Mutations in an antibody Fv modelled against an ABC transporter substrate-binding protein

The target is an ABC transporter substrate-binding protein from Gammaproteobacteria, possibly a single domain of it.

Target sequence: SDLLLMTTLIDPRHMLVLGPNCLFQEVLDEYGIVNAWQGETNFWGSTAVSIDRLAMYKEADVICFDHGNSTDMNALMATPLWQAMPFVRAGRFHR

The binder is an antibody Fv, numbered sequentially along each chain.

Starting sequences: VH: EVQLQQSGAELVRPGALVKLSCKASGFTITDYVIHWVKQRPEQGLELIGWILPRRGKTIYDPKFQDKASITADTSSNTAYLQLSSLTSEDTAVYYCARQYLFYLDYWGQGTTLTVSS VL: DIKMTQSPSSMSASLGESVTITCKASRDINLVLSWYQQKPWKSPKTLIYYAKSLADGVPSRFSGSGSGQDYSLTISSLESDDTATYYCLQFQDELPTFGSGTKLELK

Predicted starting complex, target first:
Amino acid sequence: SDLLLMTTLIDPRHMLVLGPNCLFQEVLDEYGIVNAWQGETNFWGSTAVSIDRLAMYKEADVICFDHGNSTDMNALMATPLWQAMPFVRAGRFHR
Amino acid sequence: EVQLQQSGAELVRPGALVKLSCKASGFTITDYVIHWVKQRPEQGLELIGWILPRRGKTIYDPKFQDKASITADTSSNTAYLQLSSLTSEDTAVYYCARQYLFYLDYWGQGTTLTVSS
Amino acid sequence: DIKMTQSPSSMSASLGESVTITCKASRDINLVLSWYQQKPWKSPKTLIYYAKSLADGVPSRFSGSGSGQDYSLTISSLESDDTATYYCLQFQDELPTFGSGTKLELK
């Protein structure tokens, strides 16, 4: 789809979400990709959210930026809760 | 392979002007915020300001507003820090650093500036 | 401007001990804080980003914690190589600001 939620894992229960004001969005705009985040962010275009809020994203592709050792991310991805997320079940999660 | 190569040490007189450079390789500076950071001898790190070359946007810490000028030349993939009206307080090591998302992931090696009569 | 209050300014500790360095922000910075290590005559090196995430190649004896305005860096099982000055940096607002630094010396 043309709708994207950009994230990175902070801890086992929180993601950092990148909103439309982030630096990456300018590149995505060239490809016509719309940022799925509609809430508030800080100046640099980010905000921390609980993992359970990701369940509301049923139509967006979700990417997660991995910055090295991702033991927490691997553990999260193995949970039944994560595997039941709409974007995971639909094959729209990308690492 | 990402690198920020800074210009060599400078020894200058008070009142002079100096322009320090920070050449990037392994990425295009157009798409990254480049920060300049000052460190006086045996002192902490201070942000001077930053530039986002794609938009030509610069932001300065107010204490450096009348001292520093940050520019970029995207054709040479180089950021610059110009310091004017130099005094002994400007004697420091100056770093450039690349912002990735919400932290500084690569730093230049630093340029030592000595202001001496 | 968000002011970062870092403490202590210096400390001395023995090999094998654990130490904790703190940074307090003047406003909520919502986990957007990073920690840097600077050894003498060297550029700073990223240790931790997003308050808790370890940068590549950083030993697991370094850890970050905190939320809101209060953040900590803990170094367990201190080694002589940990002699350095440590800084926090917030990226919540337009002007990122460093803490004043903590000089750690090992006996």

The target site comprises strand residues (T8 to D11, H14, L16, L18, S46 to A48), loop residues (C22, N42 to G45, F65 to H67, N69) and helical residues (L23, F24, E26, D72). All structures and outcomes here are computed, not measured. Each design is built on and compared with the current lead, initially the starting Fv. Binder residues are labelled heavy-chain or light-chain; other numbered residues belong to the target.

Design 1 changes light-chain N to D at position 30, in CDR-L1, and is expected to leave affinity about the same. The asparagine hydrogen-bonds to T47, whereas the aspartate rests against A48 and bonds to its backbone. One polar contact seems to substitute for another, and the current lead stays.

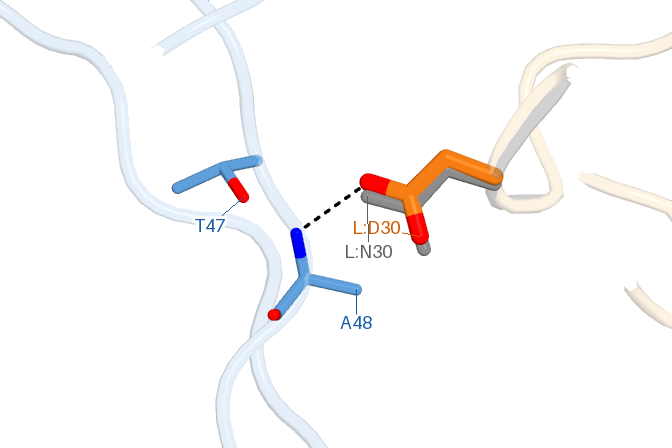
Light-chain N to D at position 30 near T47 and A48, with the old side chain gray, the new one orange and target residues blue. Only one of the repeated predictions is pictured each time, with dashes for its possible hydrogen bonds; the text goes by what most predictions agree on, which may be fewer bonds.

In design 2, light-chain S to R at position 53, in CDR-L2, is expected to enhance affinity. The serine only grazes L9 and I10, while the longer arginine lies against both and hydrogen-bonds to the L9 backbone. This grip on the strand apparently outweighs the contacts that heavy-chain L101 and light-chain Y49 lose with H67. The design becomes the current lead.

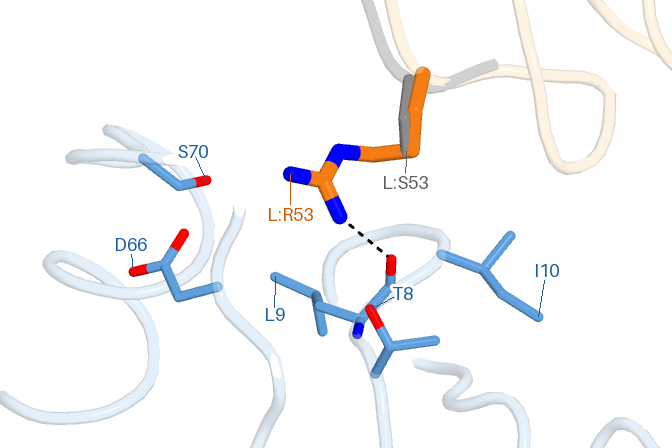
Light-chain S to R at position 53, with L9, I10 and D66.

Design 3 combines light-chain V to L at position 32 with light-chain D to R at position 93, and is expected to reduce affinity. The leucine reaches L16 more fully than the valine, and the arginine keeps the backbone hydrogen bond to W44. However, light-chain N30 and Q92 lose hydrogen bonds to T47 and F43, and heavy-chain F102 leaves G45. Added bulk may displace these neighbours. Neither mutation is kept.

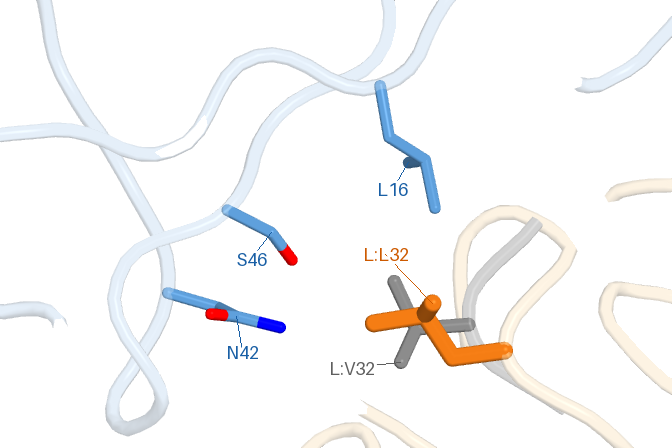
Light-chain V to L at position 32, with L16, N42 and S46.

Design 4 makes two light-chain mutations, Y to N at position 50 and F to R at position 91, which together are expected to reduce affinity. The tyrosine covers T8 and L16, which the small asparagine hardly reaches. The arginine still meets W44, and its backbone hydrogen bond moves there from N42. Lost aromatic packing is a plausible cause, though either mutation could be responsible, and both are discarded.

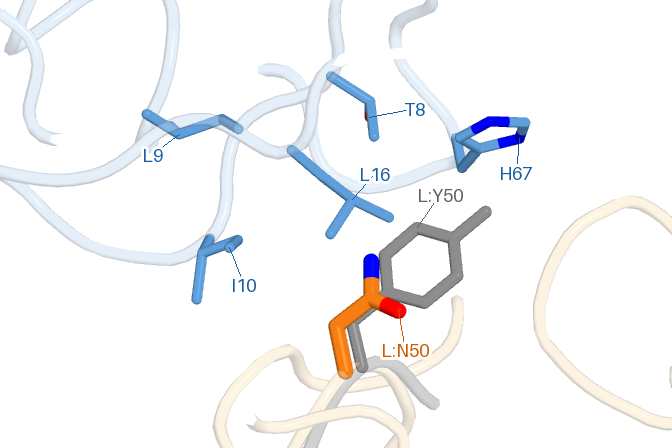
Light-chain Y to N at position 50, with T8, L9, I10 and L16.

For design 5, light-chain N to D at position 30 plus light-chain F to V at position 91, expected affinity is essentially unchanged. The aspartate retains the T47 hydrogen bond and adds contact with A48. The valine gives up the backbone bond to N42 but still touches W44, suggesting that a smaller nonpolar group can serve here. The current lead stands.

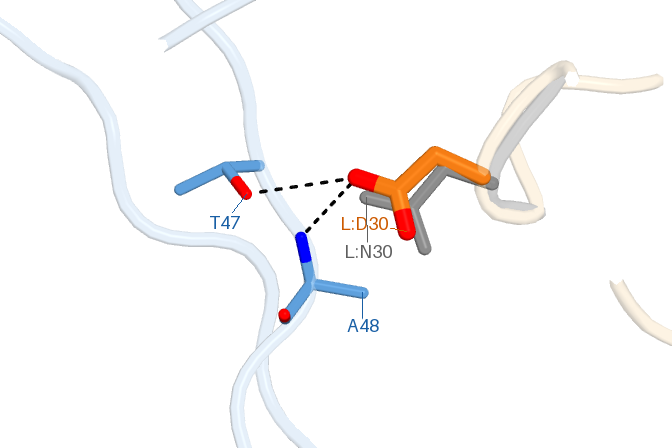
Light-chain N to D at position 30, with T47 and A48.

Design 6 pairs light-chain L to Y at position 31 with light-chain A to E at position 55, and is expected to enhance affinity. The leucine contacts I10, and the broader tyrosine spans both I10 and A48. The glutamate brushes H67, which the alanine does not steadily reach, while light-chain F91 loses its bond to N42. Wider coverage of the strands may explain the gain, but the mutations are not separated. Both carry forward.

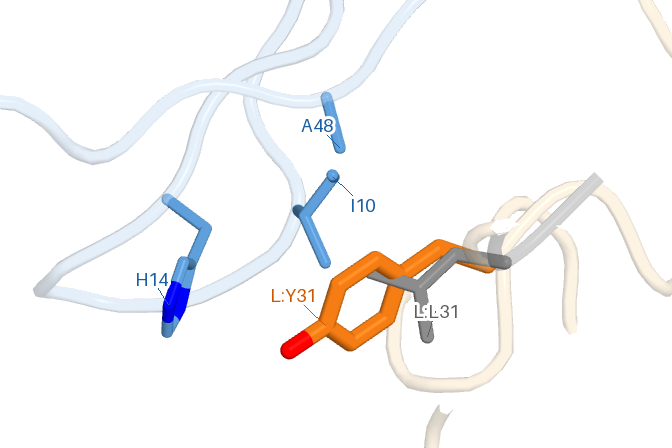
Light-chain L to Y at position 31, with I10, H14 and A48.

Heavy-chain Y to F at position 103 and light-chain I to V at position 29 make up design 7, which is expected to enhance affinity. The tyrosine has only marginal contact with H67, whereas the phenylalanine settles against it, and light-chain E55 gains a hydrogen bond to the same histidine. Neither residue at light-chain position 29 steadily touches the target. A closer fit around H67 is the likely reason, although an indirect contribution from the valine remains possible. This becomes the current lead.

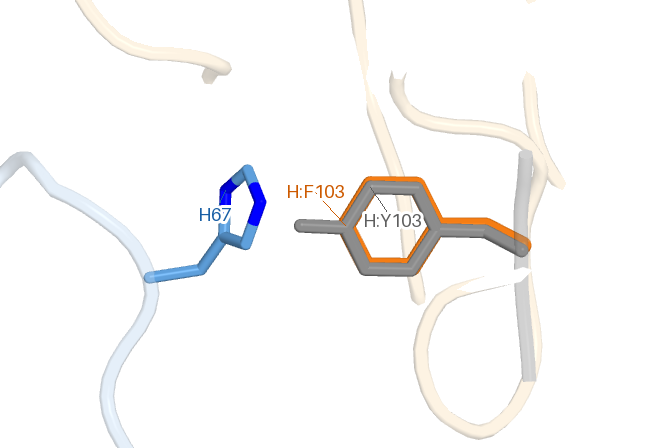
Heavy-chain Y to F at position 103, with H67.

Design 8, with heavy-chain Y to I at position 100 and light-chain Y to F at framework position 49, is expected to reduce affinity. The isoleucine loses the tyrosine's contact with H67, and heavy-chain D105 also comes away from it. The phenylalanine gains packing with H67 and G68, and light-chain R53 bonds to the H67 backbone, but these apparently do not compensate. The pair is dropped.

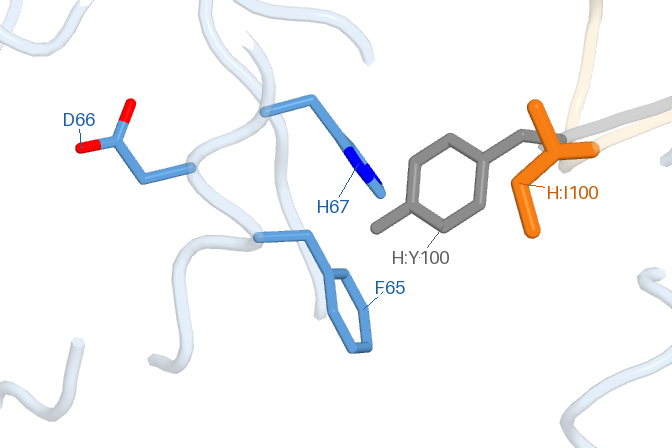
Heavy-chain Y to I at position 100, with F65, D66 and H67.

Design 9 replaces heavy-chain L with M at position 101, in CDR-H3, with little expected effect on affinity. The leucine contacts F24 and F65, and the methionine contacts L18 and F65. This hydrophobic patch seems to accept either, and the leucine is retained.

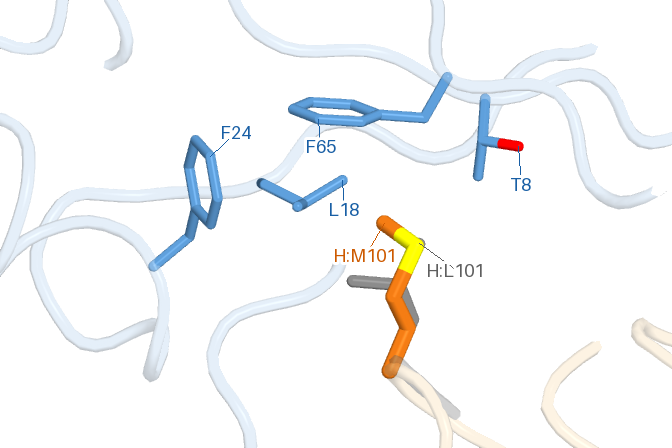
Heavy-chain L to M at position 101, with L18, F24 and F65.

In design 10, heavy-chain F to Y at position 102 together with light-chain Y to V at position 31 is expected to reduce affinity. The new tyrosine keeps the phenylalanine's contacts with L16, L18, W44 and S46, but brings a hydroxyl into largely nonpolar surroundings. The valine is too short to reproduce the old ring's coverage of I10, H14 and A48, and light-chain N30 loses its T47 bond. Either mutation could be costly, despite added heavy-chain contacts elsewhere, and neither is adopted.

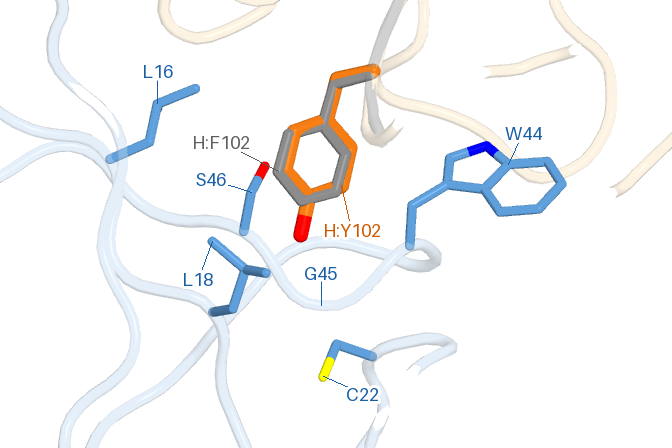
Heavy-chain F to Y at position 102, with L16, L18, W44 and S46.

Design 11 carries light-chain Y to N at position 31 and light-chain R to Y at position 53, and is expected to reduce affinity sharply. The complex cannot be modelled with confidence, so its contacts are unknown. In the current lead, light-chain Y31 covers I10, H14 and A48, while light-chain R53 holds L9 and I10 and by now forms salt bridges with D66 and D72. Replacing both plausibly removes neighbouring anchors, and the design is set aside.

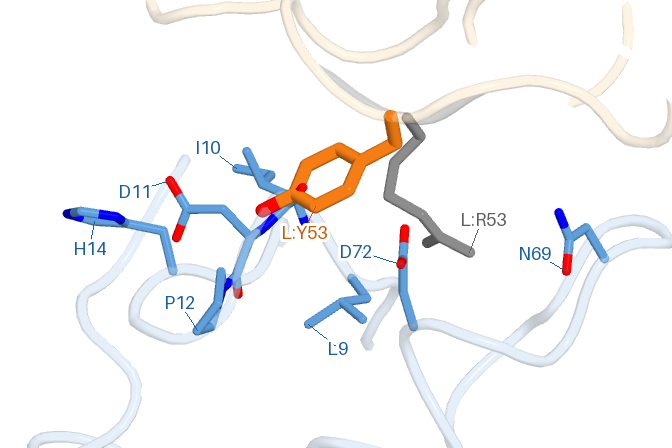
Light-chain R to Y at position 53, laid onto the earlier design's pose, with L9, I10 and D72.

Design 12 introduces light-chain L to F at position 54 and light-chain D to E at position 56, leaving expected affinity much as it was. Both original residues skim N69, and both replacements hydrogen-bond to it, the phenylalanine through its own backbone. These bonds may be too exposed to solvent to add much. The current lead is unchanged.

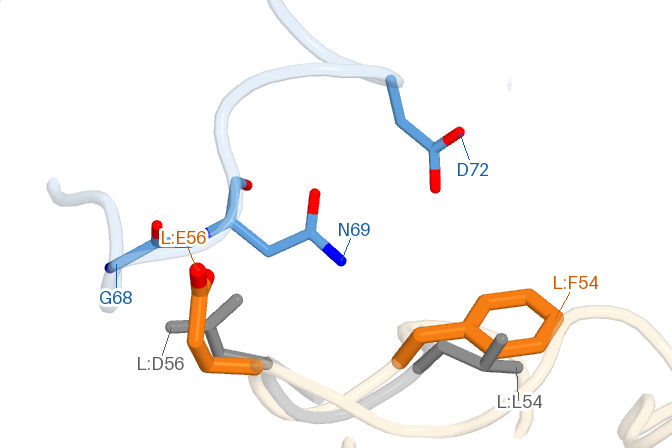
Light-chain L to F at position 54 and D to E at position 56, with G68, N69 and D72.

In design 13, light-chain R to T at position 53 is expected to reduce affinity greatly. The threonine hydrogen-bonds to the backbone of L9 and I10, but loses the arginine's packing on them and its salt bridges with D66 and D72. Because the mutation stands alone, it suggests that length and positive charge matter here beyond hydrogen bonding. The arginine stays.

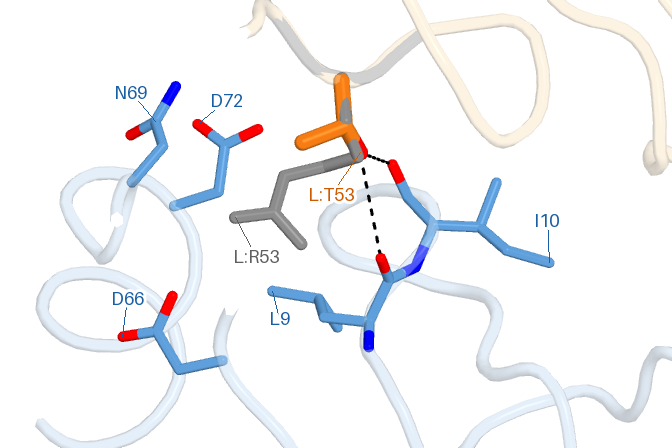
Light-chain R to T at position 53, with L9, I10, D66 and D72.

Design 14 joins light-chain Y to R at position 31 with light-chain E to F at position 55, and is expected to reduce affinity. The arginine keeps I10 and H14 and forms a salt bridge with D11, but A48 is released and light-chain N30 loses its T47 bond. The phenylalanine replaces the glutamate's hydrogen bond to H67 with packing. Gains here and elsewhere seem not to cover these losses, and neither mutation is retained.

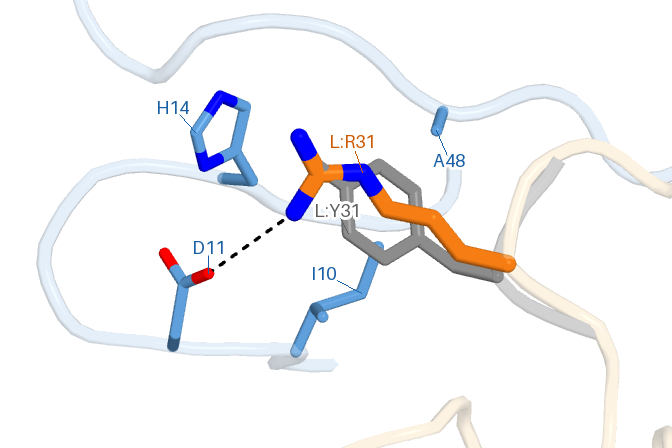
Light-chain Y to R at position 31, with I10, D11, H14 and A48.

With heavy-chain R to K at position 54 and light-chain D to R at position 93, design 15 is expected to have about the same affinity. The lysine forms a salt bridge with E26, which the old arginine only approaches. Light-chain position 93 bonds to W44 through its backbone in both cases, which may explain why charge reversal is tolerated. That tolerance points tentatively to the leucine as the problem in design 3. The current lead remains.

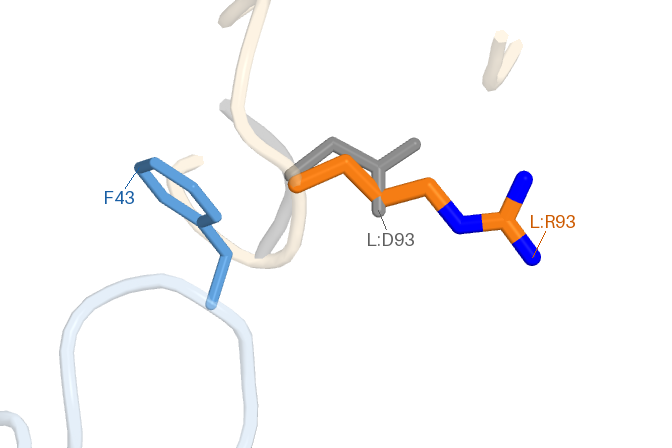
Light-chain D to R at position 93, with F43.

The best design overall is design 7, which is expected to enhance affinity greatly over the starting Fv, with a moderately confident modelled interface. It carries heavy-chain Y to F at position 103 and, in the light chain, I to V at 29, L to Y at 31, S to R at 53 and A to E at 55.

Final sequences: VH: EVQLQQSGAELVRPGALVKLSCKASGFTITDYVIHWVKQRPEQGLELIGWILPRRGKTIYDPKFQDKASITADTSSNTAYLQLSSLTSEDTAVYYCARQYLFFLDYWGQGTTLTVSS VL: DIKMTQSPSSMSASLGESVTITCKASRDVNYVLSWYQQKPWKSPKTLIYYAKRLEDGVPSRFSGSGSGQDYSLTISSLESDDTATYYCLQFQDELPTFGSGTKLELK

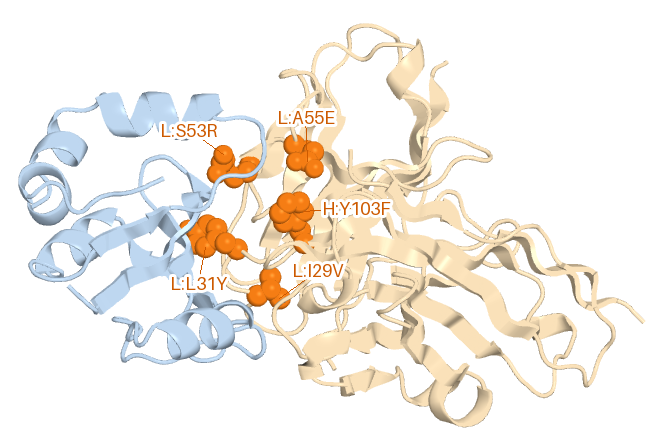
The whole final complex, with the target pale blue, the binder pale orange and side chains that differ from the start as orange spheres.

For this target, the predictions most clearly favor arginine at light-chain position 53, lying along L9 and I10 and pairing with D66 and D72. With less certainty, since these positions change only alongside others, they favor tyrosines at light-chain positions 31 and 50 over the strands and phenylalanine at heavy-chain position 102 against L16, L18 and W44. H67 appears best served by aromatic rings at heavy-chain positions 100 and 103 and a hydrogen bond from light-chain E55. W44 stays enclosed by heavy-chain V33, W50 and Q99 and light-chain F91, while heavy-chain position 101 accepts leucine or methionine. The predictions argue against a short, neutral residue at light-chain position 53, against shrinking the aromatic side chains over the strands or H67, and possibly against extra bulk at light-chain position 32. Added polar contacts with N69 or E26 bring no evident predicted benefit.